# Reshaping a minibinder against a cellobiose-specific IIA protein

A tryptophan lies near the end of our target's last helix, among aliphatic side chains and close to a pair of lysines. The target was the IIA component of a cellobiose-specific phosphotransferase system from an unclassified Spiroplasma, and we began with a 70-residue helical minibinder. Every structure and binding outcome here was computed, and nothing was measured.

The target: MDWEAISFGIITSTASAKSNAFKAIEAAKSKDFNLSNSLIETAKSELSSARKFHMDVVAKEANKEKVEYSVLYIHAEDSLTSAEVIIQLSVQIIDIWKDKK

The starting binder: SLMAERDRLKAKIASLAAQLEAVIATGDKSEPTLDLMIDIIERALAALVEFDEVGAAMVEEDYREKHGAN

Backbone model:
């Protein structure tokens, strides 16, 4: 299994998810809630894809298979964690904008 | 280190998120106070993305060196 390519894929997917979450907040500020909802759903889908691979890696590590400990994989885990936080907060912020006026 | 600073920022963001959730749950808050909290959170999230972008650039460069992009 090409851990470097997969880790790079996770980094790319989570970067896209984070970008779409920020765009969703900006759309909500402009009261374009249809666009905001679409962007947040895209971000969630990208996060979900990255999460599935991460869970497979965790399972392999628990079963004795050593994931190569590299800057690449460390960054992939960090990017996944930050994307989770960013999307969670983006949803809350968008909900607040929906309730204004 | 850069990763330690990122972890501290993530912890700060988690604390801010909990504060925001508490304000929402307790009912009406003045819009200026809520707007300030949202602005602070958005700026912290943007900083976290910036840390991730620096890390992604380092990772991409390392990958290209190992796979003969030069």
């Amino acid at each position: 299994m090409d851990w470097e390519a997969i880790s790079f894929g996770i980094i790319t997917s989570t970067a896209s998810a984070k970008s779409n979450a920020f765009k969703a907040i900006e759309a909500a500020k402009s009261k374009d809630f249809n666009l905001s909802n679409s962007l947040i759903e895209t971000a969630k889908s990208e996060l979900s894809s990255a999460r599935k691979f991460h869970m497979d890696v965790v399972a392999k590590e628990a079963n004795k298979e050593k994931v190569e400990y590299s800057v690449l994989y460390i960054h992939a885990e960090d990017s996944l964690t930050s994307a989770e936080v960013i999307i969670q907060l983006s949803v809350q912020i968008i909900d607040i904008w929906k309730d204004k006026k | 280190s850069l990763m330690a600073e990122r972890d501290r920022l993530k912890a700060k963001i988690a604390s801010l998120a909990a504060q925001l959730e508490a304000v929402i749950a307790t009912g009406d808050k003045s819009e200026p106070t809520l707007d300030l909290m949202i602005d602070i959170i958005e700026r912290a999230l943007a900083a976290l993305v910036e840390f991730d972008e620096v890390g992604a650039a380092m990772v991409e460069e390392d990958y290209r060196e190992k796979h003969g992009a030069n």

Each step began from the best design so far and was compared with it.

## Leu20Glu + Leu45Glu

Let's begin with two binder leucines. Leu20, in the first helix, rested against the target's Ile96, and Leu45, in the second, against its Phe22, Ile86 and Leu89. With both swapped for glutamate, the design was predicted to bind far better, and we kept it.

The binder shifted. Glu20 lay against the target's Leu89 and Ile93, Glu45 retained only Phe22, and binder residues 37, 38 and 41 picked up the target's Ile96, Trp97 and Ile93, respectively. The gain may have come from this repositioning.

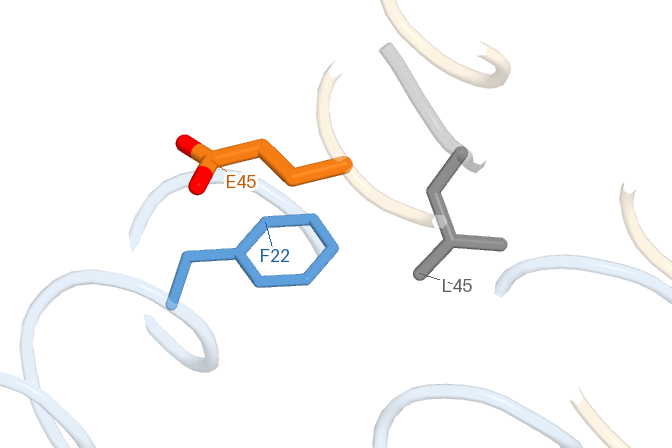
Leu45Glu beside the target's Phe22, with the old binder laid onto the new pose; old side chains are gray, new ones orange and target residues blue. Throughout, dashed lines are the polar contacts of just the one model drawn; the text counts only contacts that most of the models share.

## Ala56Asp

The binder's Ala56, in the second helix, only grazed the target's His75. Aspartate here was predicted to bind worse, so alanine stayed. The contact remained marginal, and we probably gave up a good helix former for nothing.

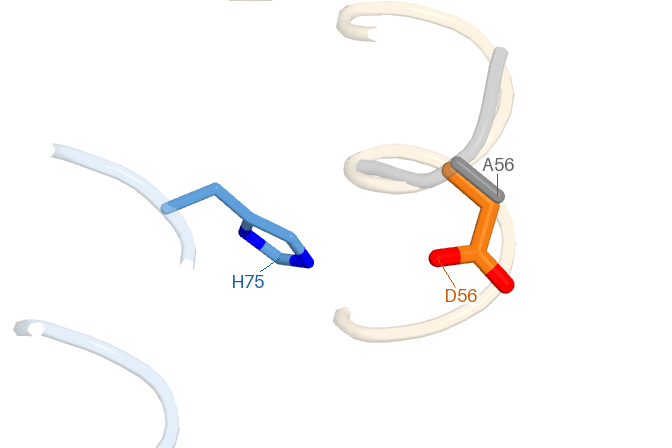
Ala56Asp near the target's His75.

## Asp62Tyr

Farther along, the binder's Asp62 leaned on the target's Val71. The tyrosine version was predicted to bind about as well, and was not adopted. The ring added the target's Ser70 while the binder's Val59 lost His75, perhaps an even trade.

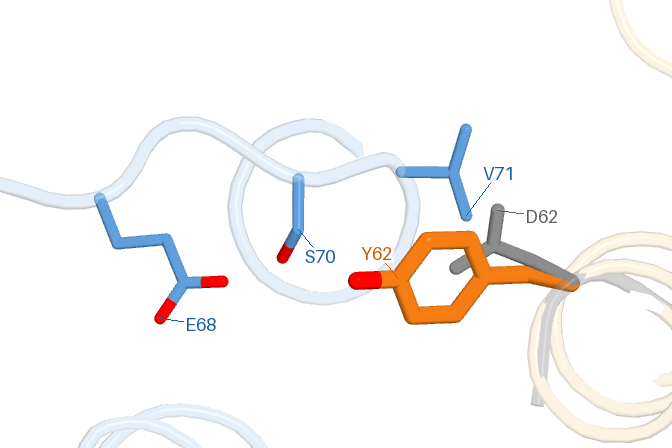
Asp62Tyr with the target's Glu68, Ser70 and Val71.

## Leu34Ile

Early in the second helix, the binder's Leu34 touched the target's Trp97 and Lys100. Its isomer was predicted to bind far worse, and we left it behind. Isoleucine touched Ile96 and Lys100 instead. Branching next to the backbone may fit poorly here, though the contacts hardly explain so large a drop.

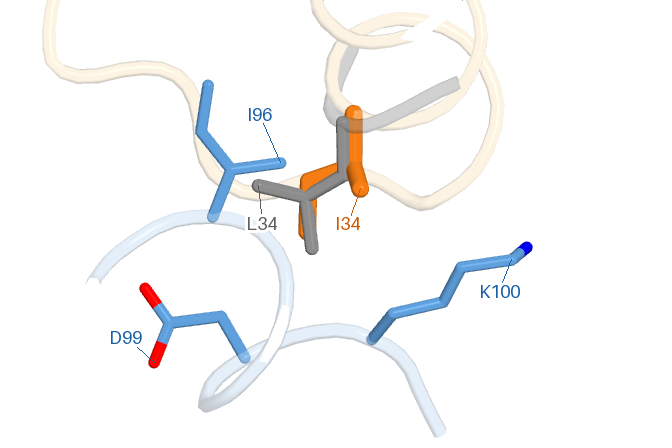
Leu34Ile with the target's Ile96, Asp99 and Lys100, the old binder laid onto the new pose.

## Phe51Tyr + Met58Phe

Both of these second-helix residues met the target's His75, with Phe51 also touching Asp78 and Met58 touching Val71. Together, the swaps were predicted to bind worse and were dropped.

The pose moved, and new hydrogen bonds linked Tyr51 to the target's Asp78 and the binder's Glu45 to its Ser90. But both swapped positions lost His75, and Phe58 scarcely reached Val71. That lost packing may have outweighed the bonds.

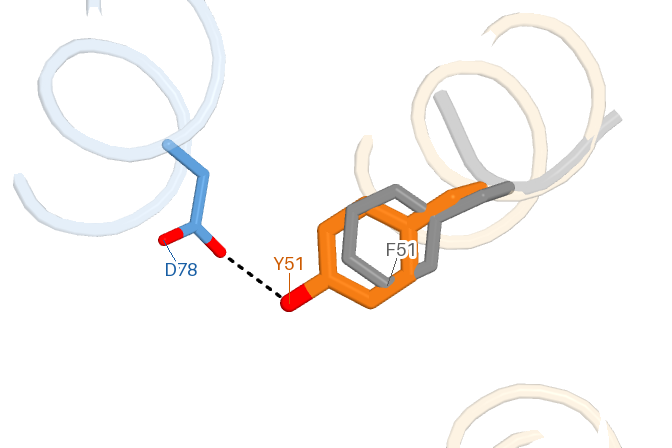
Phe51Tyr and the target's Asp78, the old binder laid onto the new pose.

## Ile41Pro + Ala56Asn

The binder's Ile41 nestled among the target's Phe22, Ile25, Leu89 and Ile93, while Ala56 skimmed His75. This pair was predicted to bind far worse, so neither went forward. Pro41 held only Ile93, and Asn56 gained nothing. Proline disrupts helices, which makes it the likelier cause, although we changed both at once.

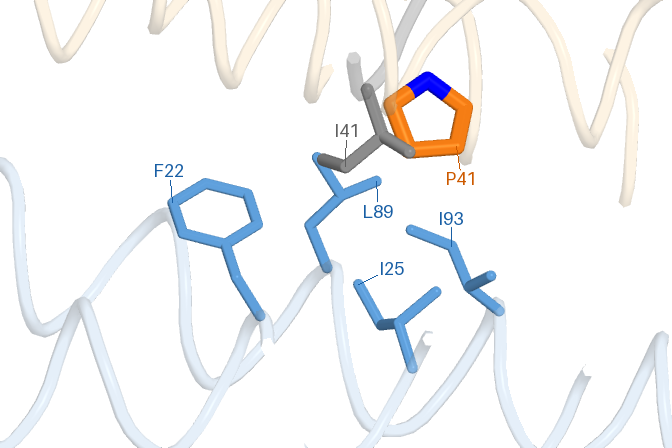
Ile41Pro among the target's Phe22, Ile25, Leu89 and Ile93.

## Glu20Ser + Phe51Leu

Here the binder's Glu20 lay along the target's Leu89 and Ile93, and Phe51 against its His75 and Asp78. The smaller residues were predicted to bind worse, and we discarded them. Ser20 hydrogen-bonded to the target's Gln92, but Leu51 only brushed Asp78 and Ser82. Both positions lost packing, so either could have been responsible.

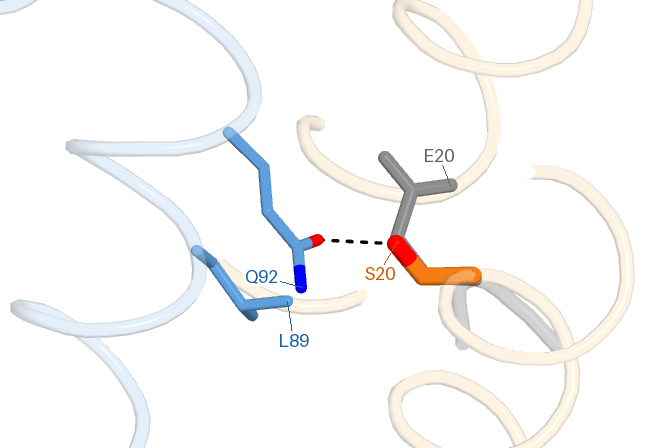
Glu20Ser with the target's Leu89 and Gln92, the old binder laid onto the new pose.

## Glu45Leu

Now we return to the binder's Glu45, which touched only the target's Phe22. Restoring leucine gave a design predicted to bind better, our new best so far.

Leu45 regained the target's Ile86 and Leu89, and the binder's Ile38, Ile41 and Leu48 added packing nearby. This oily patch presumably suited a hydrocarbon better than a charge. Notice that only Leu20Glu now separated us from the start, so the first step's gain traced to position 20.

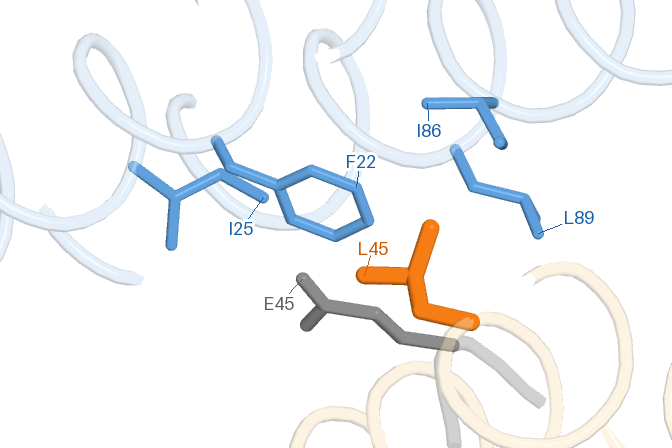
Glu45Leu with the target's Phe22, Ile25, Ile86 and Leu89, the old binder laid onto the new pose.

## Glu20Thr + Gly55Thr

By now the binder's Glu20 only skirted the target's Gln92 and Ile96, and Gly55, in the second helix, hardly met His75. With two threonines, the design was predicted to bind worse and was set aside. Thr20 stayed marginal, while Thr55 hydrogen-bonded to His75 and pressed against the target's Asp78. These added contacts don't explain the loss; threonine's modest helix propensity might.

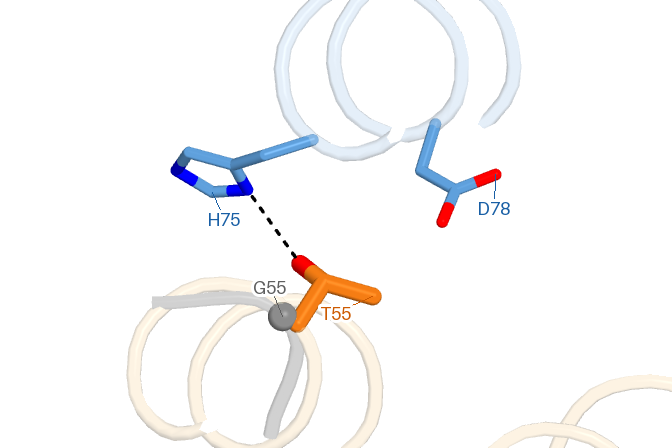
Gly55Thr with the target's His75 and Asp78.

## Ile41Leu + Glu42Lys

The binder's Ile41 sat against the target's Leu89, Gln92 and Ile93, and its neighbor Glu42 touched Ile93 and formed a salt bridge with the target's Lys29. Swapping both was predicted to make binding far worse, so we kept the originals. Leu41 had the same partners, but Lys42 lost Ile93 and faced a like charge. Repulsion, altered shape or both could have mattered.

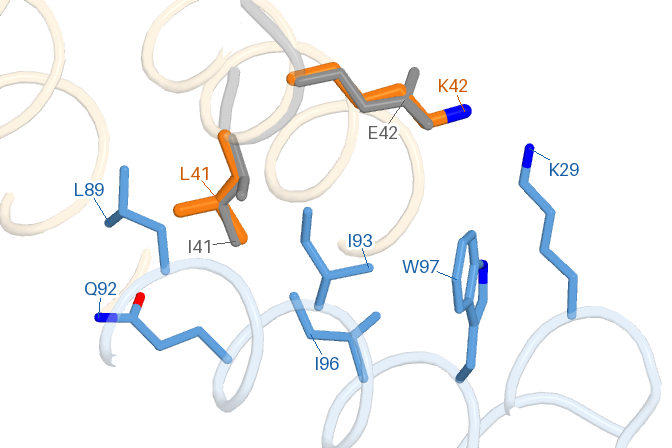
Ile41Leu + Glu42Lys with the target's Lys29, Leu89, Gln92, Ile93, Ile96 and Trp97.

## Glu31Asp + Ile41Phe

Near the start of the binder's second helix, Glu31 made a salt bridge with the target's Lys100, while Ile41 still occupied its patch around Leu89 and Ile93. The variant was predicted to bind far worse and went no further. Its placement was too uncertain to read contacts from. An oversized ring or a shortened acid could be to blame, but that is conjecture.

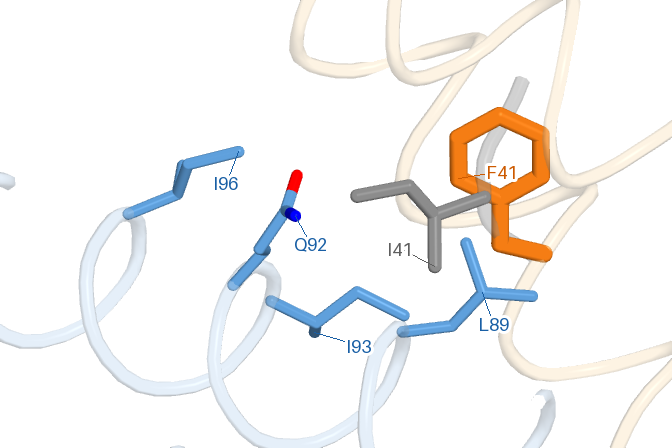
Ile41Phe with the target's Leu89, Gln92, Ile93 and Ile96.

## Ala17Leu + Leu34Lys

Ala17, in the binder's first helix, had no consistent partner, and Leu34 now touched the target's Ile96, Asp99 and Lys100. This combination was predicted to bind better, and we carried both swaps forward.

Leu17 reached the target's Val85 and Leu89. Lys34 preserved leucine's packing and added a salt bridge to Asp99 and a hydrogen bond to its backbone. Unlike isoleucine, lysine is unbranched and ends in a charge, which plausibly suited this rim. The binder's Glu20 also hydrogen-bonded to the target's Gln92. We couldn't divide the credit between the swaps.

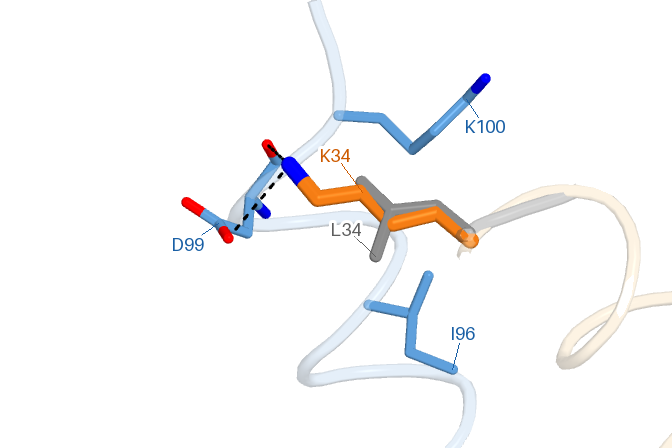
Leu34Lys with the target's Ile96, Asp99 and Lys100.

## Met58Glu

The binder's Met58 now made only glancing contact with the target's Val71. Predicted binding was essentially unchanged with glutamate, so methionine remained. Glu58 was just as peripheral, which probably explains the indifference.

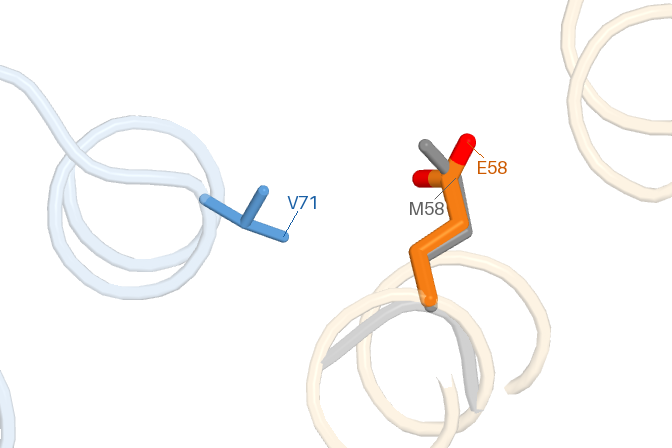
Met58Glu near the target's Val71.

## Glu42Lys + Phe51Tyr

You've seen both swaps in other company. The binder's Glu42 still paired with the target's Lys29 and touched Ile93, and Phe51 rested on Asp78. This time the design was predicted to bind about the same, and we didn't adopt it.

Lys42 kept Ile93 without the salt bridge, Tyr51 hydrogen-bonded to Asp78, and the binder's Ile38 lost the target's Trp97. Either the bridge was dispensable or tyrosine compensated. That casts suspicion on Ile41Leu and Met58Phe in the earlier pairs, though the background had changed.

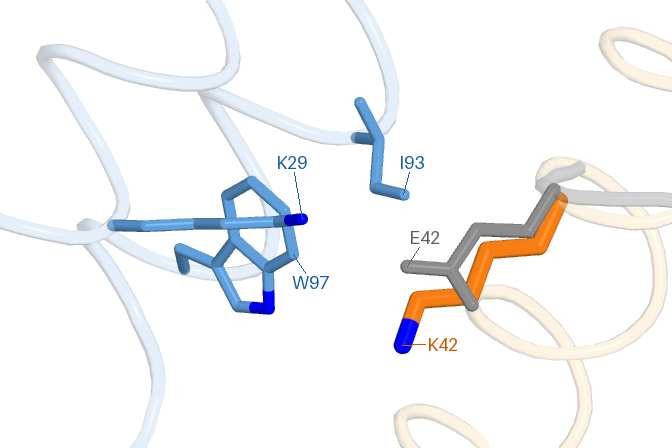
Glu42Lys with the target's Lys29, Ile93 and Trp97.

## Gly55Leu + Val59Ala

The binder's Gly55 just skimmed the target's His75, while Val59, a turn away, touched Val71, Leu72 and His75. Moving the bulk from one to the other was predicted to make binding worse, and we declined it. Leu55 reached the target's Asp78, and Ala59 kept only His75, adding a backbone hydrogen bond. Lost hydrophobic packing is one plausible cause; crowding at 55, as perhaps with threonine, is another.

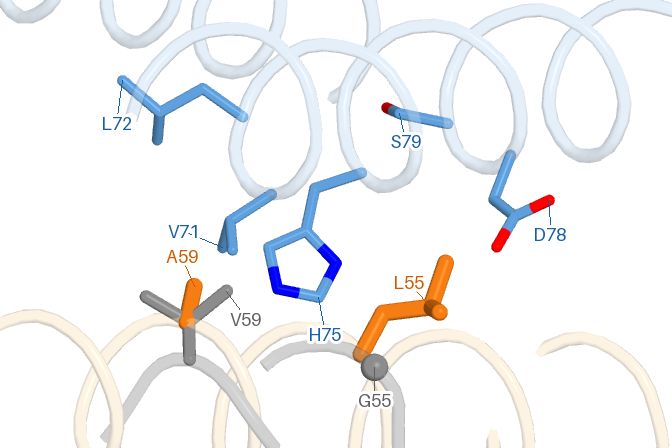
Gly55Leu + Val59Ala with the target's Val71, Leu72, His75, Asp78 and Ser79.

## Lys12Glu

Lys12, in the binder's first helix, had no regular contact with the target. Reversing its charge left predicted binding about the same, so lysine stayed. Glu12 found no partner either, as you'd expect away from the interface.

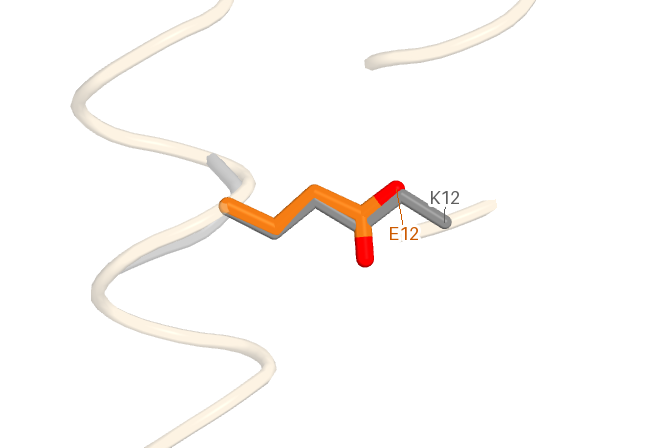
Lys12Glu, with no target residue close enough to draw.

## The design and the target's preferences

The overall best carried Ala17Leu + Leu20Glu + Leu34Lys. It was predicted to bind far better than the start, with a confidently modelled interface.

Its sequence: SLMAERDRLKAKIASLLAQEEAVIATGDKSEPTKDLMIDIIERALAALVEFDEVGAAMVEEDYREKHGAN

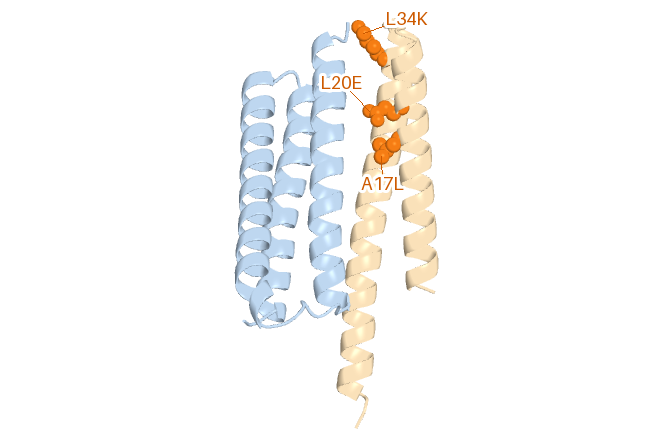
The final complex, with the target pale blue, the binder pale orange and side chains that differ from the start as orange spheres.

So what did this target want? The predictions favored an aliphatic core, with the binder's Leu17, Ile38, Ile41, Leu45, Leu48 and Val49 covering the target's Phe22, Val85, Ile86, Leu89, Ile93, Ile96 and Trp97. Farther along, the binder's Phe51 rested on Asp78, and Val59 covered Val71, Leu72 and His75.

Around that core, they favored polar side chains with partners: glutamate at binder position 20 by the target's Gln92 and, as part of a pair, lysine at 34 by Asp99. The binder's Arg6 paired with Asp78, Glu31 and Asp35 with Lys100, Glu42 with Lys29, and Asp52 with Lys18, though none of those bridges was tested alone.

The predictions argued against glutamate at binder position 45, isoleucine at 34 and aspartate at 56. Evidence from paired swaps also cautioned against replacing Ile41, shortening Glu20, enlarging Gly55 or trimming Val59, and extra hydrogen bonds alone did not ensure better predicted binding.